Shaping a nanobody against a chlamydial single-stranded DNA-binding protein

How can a binder cover exposed aromatic and aliphatic side chains while accommodating the lysines and arginine that lie among them? That is the problem posed by this site on the SSB domain of the single-stranded DNA-binding protein from Chlamydia trachomatis serovar D. Oily surfaces benefit from burial, whereas charges need water or a polar partner.

The target sequence is: MLFGYLVGFLAADPEERMTSGGKRVVVLRLGVKSRVGSKDETVWCRCNIWNNRYDKMLPYLKKGSSVIVAGELSLESYVGRDGSPQASISVSVDTLKFNS

The starting nanobody (VHH) is: QVKLQQSGGGLVQPGGSLRLSCAASESVLSGNVMGWYRQAPGNQRELVATILNPSNINYADSVKGRFTISRDNAKNTVYLQMNNLEPGDTAVYYCNLLAFELFKPPYDYWGQGTQVTVSS

Co-folded model of the target and the binder:
Amino acid sequence: MLFGYLVGFLAADPEERMTSGGKRVVVLRLGVKSRVGSKDETVWCRCNIWNNRYDKMLPYLKKGSSVIVAGELSLESYVGRDGSPQASISVSVDTLKFNS
Amino acid sequence: QVKLQQSGGGLVQPGGSLRLSCAASESVLSGNVMGWYRQAPGNQRELVATILNPSNINYADSVKGRFTISRDNAKNTVYLQMNNLEPGDTAVYYCNLLAFELFKPPYDYWGQGTQVTVSS
């Protein structure tokens, strides 16, 4: 299992979605500053909350919220607009709290 | 186990003011939501105000402009300043902490309750 602990900020308010199978998911778009990149680098992560455990937290989450997210990581490869290989990080959220 | 100790409250005339305080037994305000709720006899407990941080404060419509929630992290205390009180504000007021901890579900702590009575 690839498990991660991420500290970052929300790029947008949480998005509540329904899958085609009727399953609810809450999506967070998390920006994480790169530890080894330039001062301007941000790693964008998609965080999926599949359970209702954090529903009490949702009214307080908004664009700019500083949060800690932990859960199972997935690295998803895709082809960029310029044809180059790219990767993105997704998190199946196990736990979530405000960082401040 | 976090304990919330409330103080303040009492009897006041319409138009008067009171300040409620809620001190937590641990340093728990940062990163958690503190709130005030109230319950009048025969009614459900209703939200009055919440604070996560100075940029994330919410009020019930019935108290906007009259009540102010604030906190002092150094004293581990949240306050409710209640101005221009009305008879409809009469209730037992409860402090609430909605706590978020890693690897645990969010959960609530409640203060013991403080009676506020507004009568002529």
């Amino acid at each position: 299992m690839l498990f991660g602990y991420l500290v970052g900020f929300l790029a947008a308010d949480p998005e509540e979605r329904m899958t085609s199978g009727g399953k609810r998911v809450v999506v967070l778009r998390l920006g994480v500053k790169s530890r080894v990149g330039s001062k301007d680098e941000t790693v964008w992560c998609r965080c999926n909350i599949w359970n209702n455990r954090y529903d009490k937290m949702l009214p307080y989450l908004k664009k700019g919220s500083s949060v800690i997210v932990a859960g199972e990581l997935s690295l998803e490869s895709y082809v960029g607009r310029d044809g180059s290989p790219q990767a993105s990080i997704s998190v199946s959220v196990d736990t979530l709290k405000f960082n401040s | 186990q976090v304990k919330l100790q409330q103080s303040g409250g009492g009897l006041v005339q319409p138009g008067g003011s009171l300040r409620l305080s809620c001190a937590a037994s641990e340093s728990v305000l940062s990163g958690n939501v503190m709130g005030w709720y109230r319950q009048a006899p025969g009614n459900q407990r209703e939200l009055v105000a919440t604070i996560l941080n100075p940029s994330n404060i919410n009020y019930a419509d019935s108290v906007k402009g009259r009540f102010t929630i604030s906190r002092d992290n150094a004293k581990n205390t949240v306050y409710l300043q209640m101005n221009n009180l009305e008879p409809g504000d009469t209730a037992v007021y409860y402090c609430n902490l909605l706590a978020f901890e890693l690897f645990k579900p969010p959960y609530d702590y409640w203060g013991q309750g403080t009676q506020v009575t507004v009568s002529s």

Every structure and effect on binding described here comes from computation, not experiment. Residues are numbered sequentially along each chain, not by an antibody scheme.

At the start, the binder's CDR3 loop lays F100, L102 and F103 against the target's strands and also reaches target R53, Y54 and K56. CDR1 and CDR2 meet the target's helical Y60 and strand residue F98. Each round alters the incumbent, the best design so far, and all changes are in the binder.

Q: Round 1 pairs L29I with F103Y. L29 in CDR1 has no lasting contact, while F103 rests against target F3 and T95. What follows from adding a hydroxyl to that ring?

A: The pair is predicted to impair binding and is dropped. Y103 keeps a backbone hydrogen bond to target T95 but loses target F3, suggesting that a polar ring tip suits this spot poorly.

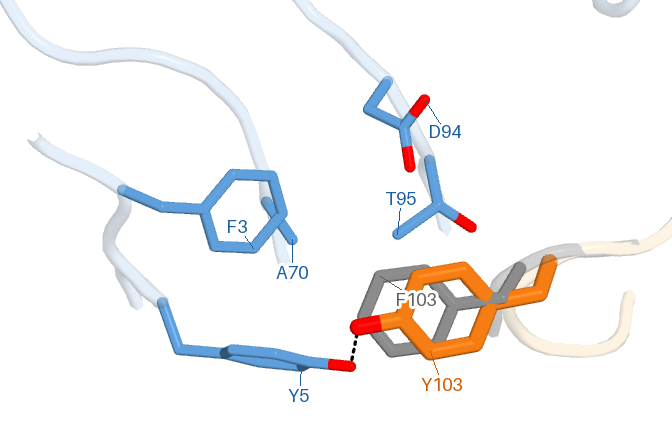
F103Y is shown with the old side chain in gray, the new one in orange, and target residues including F3 and T95 in blue. Each close-up shows one of several predicted models, with close polar atoms joined by dashes; the text goes by what most predictions agree on, which may be fewer bonds.

Q: What do T50M, N56M and F103M do in round 2? In CDR2, T50 grazes target Y60, and N56 hydrogen-bonds to that residue's backbone and touches target K62. F103 meets target F3 and T95.

A: The predicted effect is strongly negative. No reliable binding arrangement emerges, so blame cannot be assigned, although losing both an amide and an aromatic ring is plausibly costly.

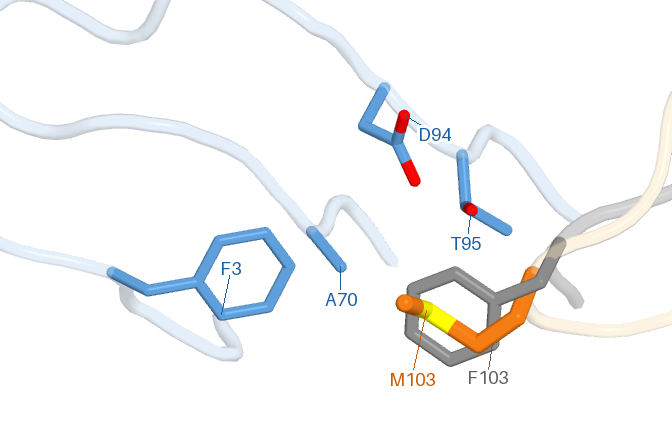
F103M appears beside target F3, A70, D94 and T95.

Q: Round 3 tries S55D, at a CDR2 position with no steady partner, and P106I, where the proline leans on target Y54. How does binding respond?

A: Predicted binding is essentially unchanged, and the incumbent stays. I106 still meets target Y54, so another nonpolar side chain can apparently do the proline's job here.

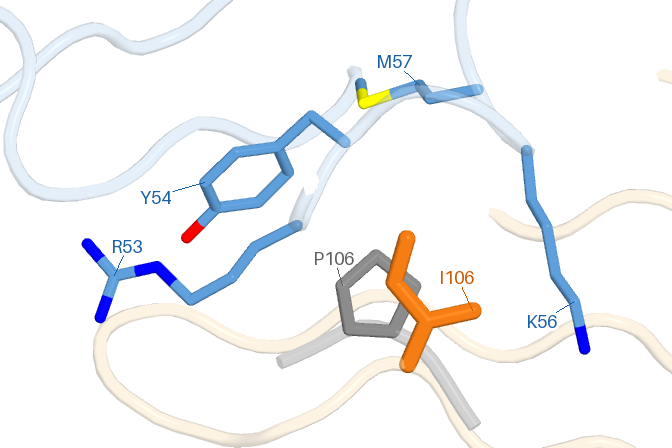
P106I is shown with target R53, Y54, K56 and M57.

Q: Round 4 brings G31Q and N56F. G31 in CDR1 skims target F98 and S100, and N56 bonds to the backbone of target Y60. What comes of larger side chains?

A: They are predicted to diminish binding. Q31 hydrogen-bonds to target K97 and F56 lies against target Y60 and K62, but the backbone bond disappears, as does the salt bridge from binder D108 to target K56. These polar losses may outweigh the gains.

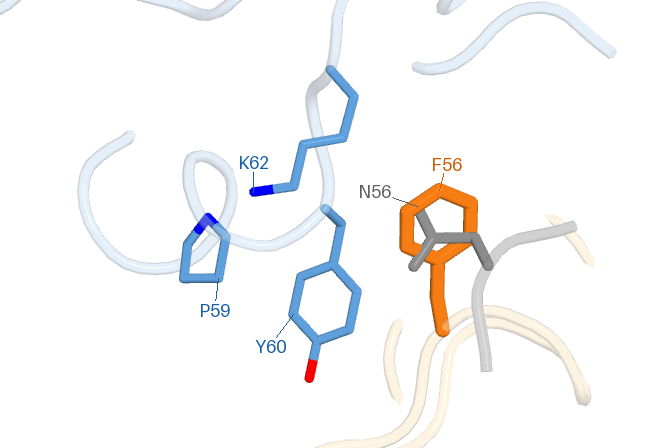
N56F sits near target P59, Y60 and K62.

Q: How do G31M, L98W and F100W fare in round 5? G31 lies at the edge of the contact, L98 touches target K56, and F100 nestles among target M57, K97 and F98.

A: This set is predicted to impair binding severely. The complex cannot be modelled with confidence; two tryptophans so close together may be too bulky.

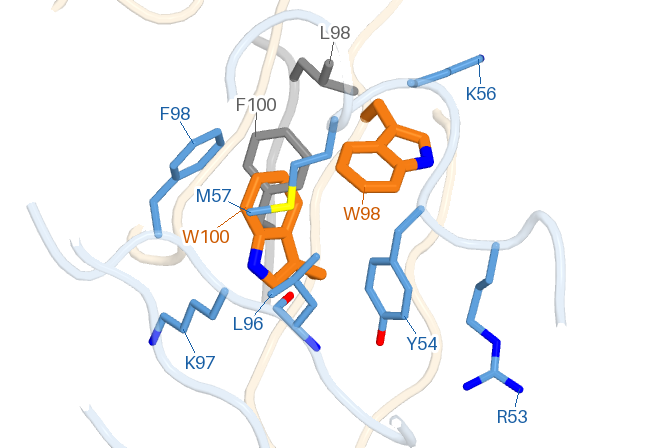
F100W and L98W appear with target residues including K56, M57, K97 and F98.

Q: Round 6 combines M34V, F103W and P105E. M34 in CDR1 has no regular contact, F103 meets target F3 and T95, and P105 touches target R53. What is the result?

A: The combination is predicted to boost binding and becomes the incumbent. W103 keeps the phenylalanine's contacts and adds target A70, while E105 forms a salt bridge with target R53. The broader ring and the complementary charge are both plausible contributors, but neither is tested alone.

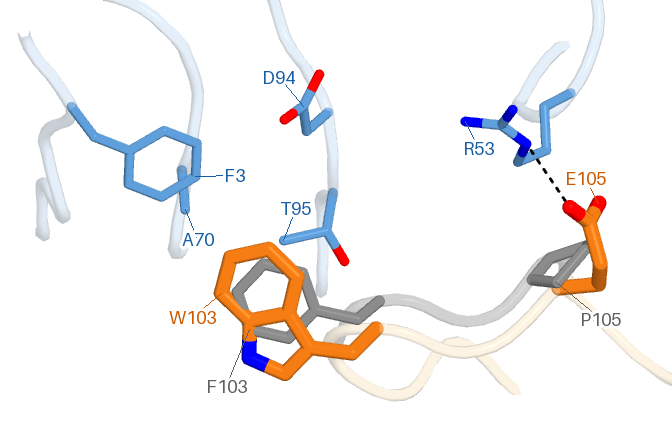
F103W and P105E are shown with target F3, R53, A70, D94 and T95.

Q: What happens with V33W, L52M and L98A in round 7? V33 in CDR1 touches target Y60 and F98, L52 in CDR2 shares that phenylalanine, and L98 meets target K56.

A: The predicted effect is large and negative, and the binder's placement becomes uncertain. Crowding at position 33 or a gap at 98 could be responsible.

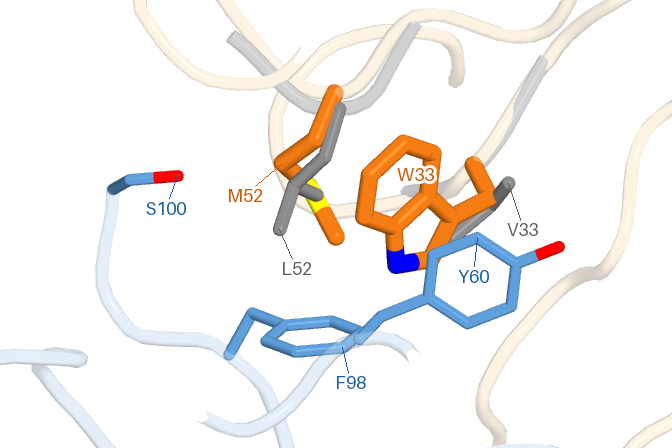
V33W and L52M are overlaid on the earlier design's pose, near target Y60, F98 and S100.

Q: Round 8 introduces V33I, L102F and D108S. V33 contacts target Y60 and F98, L102 lies among target Y5, I68, T95 and K97, and D108 now only brushes target K56. Where does this lead?

A: It is predicted to diminish binding sharply. I33 and F102 keep the same neighbors, but S108 makes no steady contact, and binder F100 loses target Y54 and K97. Extra bulk may displace the loop just as it loses an acidic partner for the lysine.

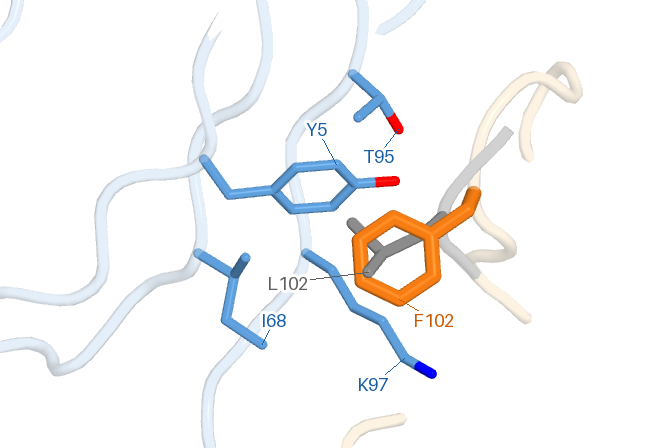
L102F is shown among target Y5, I68, T95 and K97.

Q: In round 9, L52M alters the leucine against target F98, and P106E replaces the proline against target R53 and Y54. How do they fare?

A: Together they are predicted to impair binding greatly, leaving no trustworthy model of the complex. Despite the nearby arginine, glutamate may be a poor cover for the tyrosine ring, though L52M could also be at fault.

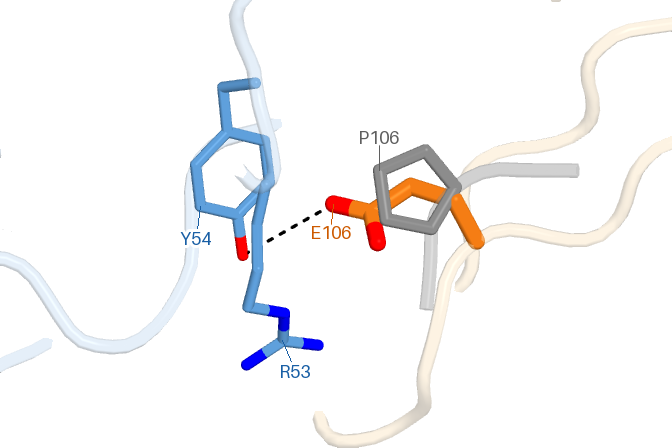
P106E appears next to target R53 and Y54.

Q: What about G31P, L102F and P106L in round 10? G31 skims target F98 and S100, L102 sits on the strands around target I68, and P106 meets target R53 and Y54.

A: The predicted effect is strongly negative. With no dependable structure, contacts cannot explain it, although L102F also featured in the setback of round 8.

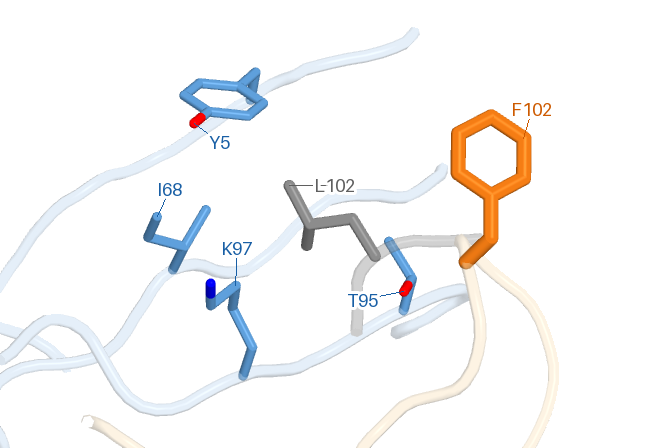
L102F is superimposed on the earlier design's pose, with target Y5, I68, T95 and K97.

Q: Round 11 exchanges two leucines through L52P and L102R. The first touches target F98, the second target Y5, I68, T95 and K97. What does the exchange do?

A: It is predicted to diminish binding greatly, and no convincing pose is found. Proline may distort CDR2, while arginine would bring positive charge onto a largely nonpolar patch beside a lysine.

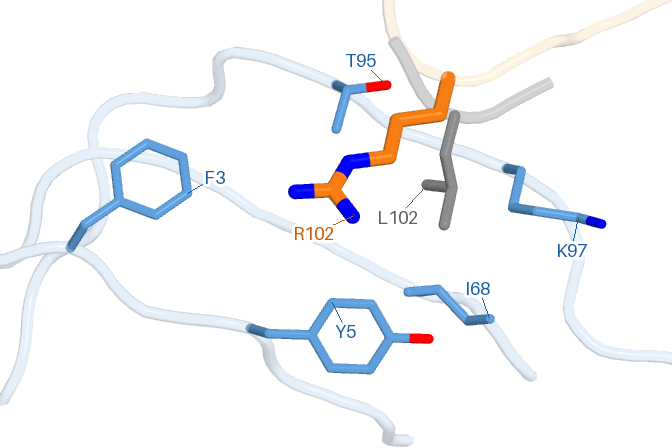
L102R is laid onto the earlier design's pose, near target residues including I68 and K97.

Q: Round 12 makes V28T and T50N. V28 in CDR1 has no stable contact, and T50 only just reaches target Y60. What is the effect?

A: The pair is predicted to improve binding, and both changes carry forward. N50 hydrogen-bonds to target Y60, probably because its amide reaches farther than the threonine hydroxyl. Elsewhere, binder L102, W103 and P106 gain contacts while V33 and F100 lose some, so the new bond may be only part of the reason.

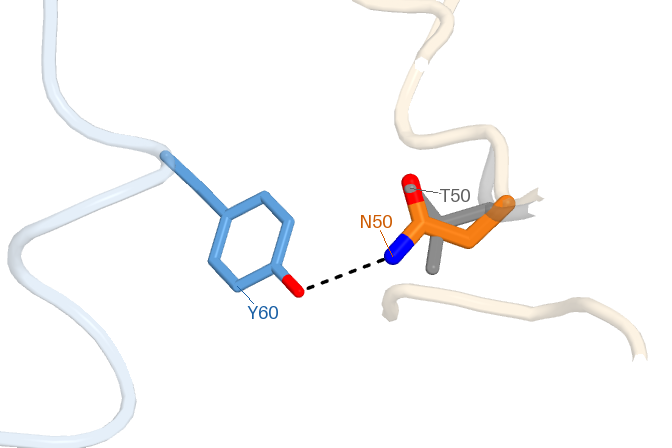
T50N is shown beside target Y60.

Q: How do N56Q and Y107T perform in round 13? N56 bonds to the backbone of target Y60, and Y107 in CDR3 has no persistent partner on the target.

A: The predicted effect is positive, making this the incumbent. Q56 preserves the bond, binder F100 regains target K97, and binder K104 makes a backbone hydrogen bond to target Y54. Neither changed residue adds a contact, so the benefit may come indirectly, from how the loops settle.

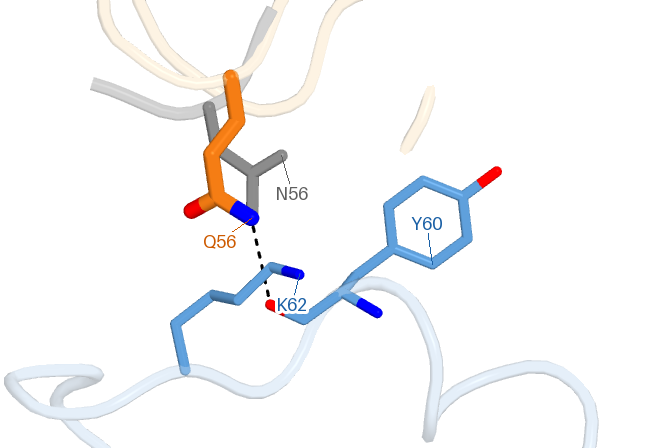
N56Q appears with target Y60 and K62.

Q: Round 14 tests S30L, L98Q and E105D. S30 in CDR1 grazes target S100, L98 rests on target K56, and E105 now touches target R53 without a steady salt bridge. What results?

A: These changes are predicted to impair binding severely. D105 forms a salt bridge with target R53, but L30 finds no partner and Q98 only brushes target K56 and Y60. Losing nonpolar cover for the lysine's carbon chain may be part of the cost.

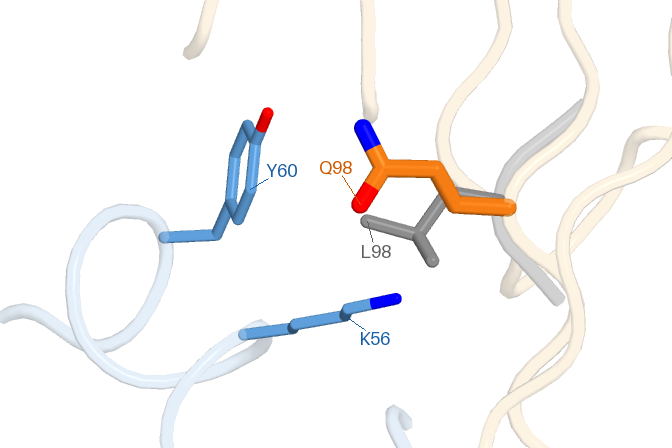
L98Q is shown near target K56 and Y60.

Q: What follows from W103L and P106Q in round 15? W103 spans target F3, A70, D94 and T95, and P106 meets target Y54 and K56.

A: The predicted effect is heavily negative, with no credible docking arrangement. Leucine probably cannot cover the tryptophan's footprint, and glutamine puts a polar group in place of a nonpolar contact.

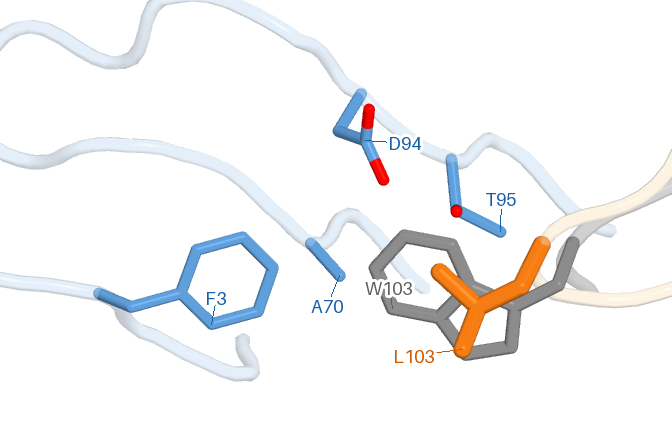
W103L appears with target F3, A70, D94 and T95.

Q: Round 16 trims adjacent residues with E105D and P106A. E105 touches target R53, and P106 touches target Y54 and K56. Does their size matter?

A: The pair is predicted to diminish binding sharply. D105 pairs with target R53 and A106 retains target K56, but target Y54 loses both the proline contact and its bond to binder K104. That bond also vanishes with E105D in round 14, so the shorter acid may pull the loop out of place.

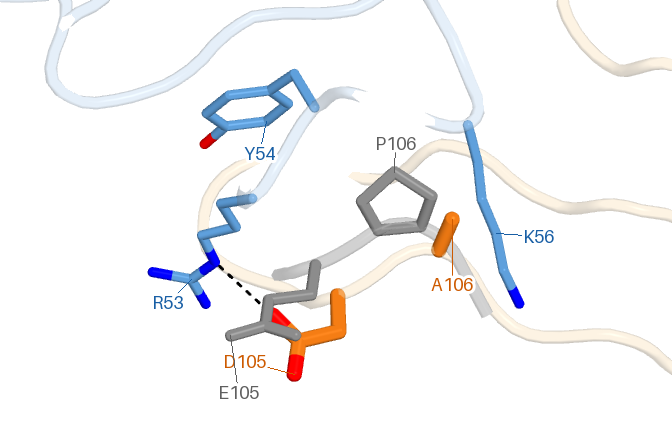
P106A and E105D are shown with target R53, Y54 and K56.

Q: Round 17 applies L102W and W103Y. L102 contacts target I68, T95, L96 and K97, while W103 covers the patch around target F3 and bonds through its backbone to target T95. How does this arrangement of rings fare?

A: It is predicted to impair binding greatly. W102 stays on the strands, but Y103 trades all the tryptophan's contacts for a hydrogen bond to target Y5. As in round 1, tyrosine seems ill suited here, and its enlarged neighbor may push it aside.

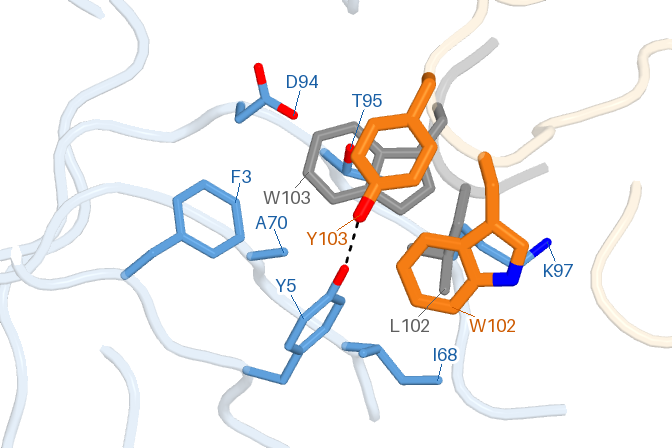
L102W and W103Y appear among target residues including F3, Y5, I68 and T95.

Q: What do S30F, G31T and D108A do in round 18? S30 and G31 lightly touch target S100, G31 also skims target F98, and D108 forms a salt bridge with target K56.

A: The predicted effect is negative. T31 hydrogen-bonds to target K97 and meets target F98, but F30 and A108 make no lasting contact, and binder W103 loses target F3 and D94. The missing salt bridge and reduced tryptophan contact probably outweigh the additions.

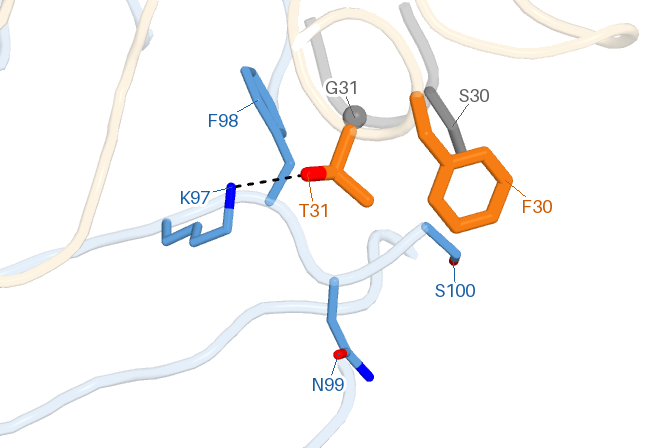
G31T and S30F are shown near target K97, F98, N99 and S100.

Q: Round 19 combines G31S, V33I and L98I. G31 skims target F98 and S100, V33 touches target Y60, and L98 touches target K56. What do these chemically modest changes do?

A: They are predicted to diminish binding strongly, so the incumbent stands. Each new residue keeps its predecessor's partners, and I33 adds target F98, so local contacts do not explain the result. Binder F100 loses target K97 and W103 loses packing against target D94 and T95, hinting that CDR3 shifts.

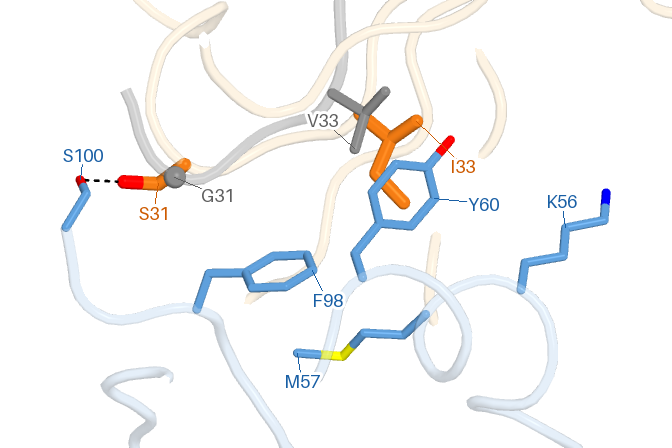
V33I and G31S appear with target residues including Y60, F98 and S100.

The best design overall comes from round 13 and carries V28T, M34V, T50N, N56Q, F103W, P105E and Y107T. Together these are predicted to improve binding greatly over the start, with a confidently modelled interface.

Its sequence is: QVKLQQSGGGLVQPGGSLRLSCAASESTLSGNVVGWYRQAPGNQRELVANILNPSQINYADSVKGRFTISRDNAKNTVYLQMNNLEPGDTAVYYCNLLAFELWKEPTDYWGQGTQVTVSS

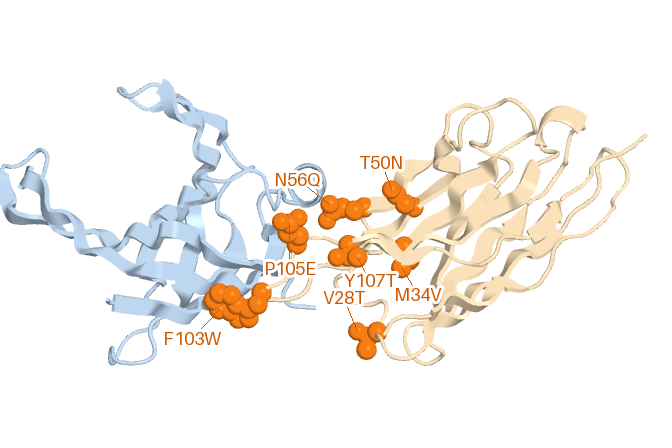
The whole final complex shows the target in pale blue and the binder in pale orange, with side chains that differ from the start as orange spheres.

The predictions favor a binder whose CDR3 presents a closely fitted hydrophobic surface to the target's strands. That means phenylalanine at 100 against target M57, K97 and F98, leucine at 102 beside target I68, and tryptophan at 103 across target F3 and A70, with its backbone bonded to target T95. Around target R53, Y54 and K56, they favor glutamate at binder position 105, aspartate at 108, leucine at 98 and a backbone bond from 104. Proline suits position 106, where isoleucine also appears tolerable. Near target Y60 and F98, they favor keeping binder V33 and L52, with hydrogen-bonding amides at 50 and 56.

The predictions disfavor designs with extra bulk at binder positions 33, 100 or 102, tyrosine or a nonaromatic residue at 103, a shorter acid at 105, a polar residue at 106, or no acid at 108. Designs that replace G31, L52 or L98 also fall behind. Because the changes come in groups, these preferences are inferences, but a new hydrogen bond or salt bridge repeatedly fails to improve predicted binding when established CDR3 contacts are lost along with it.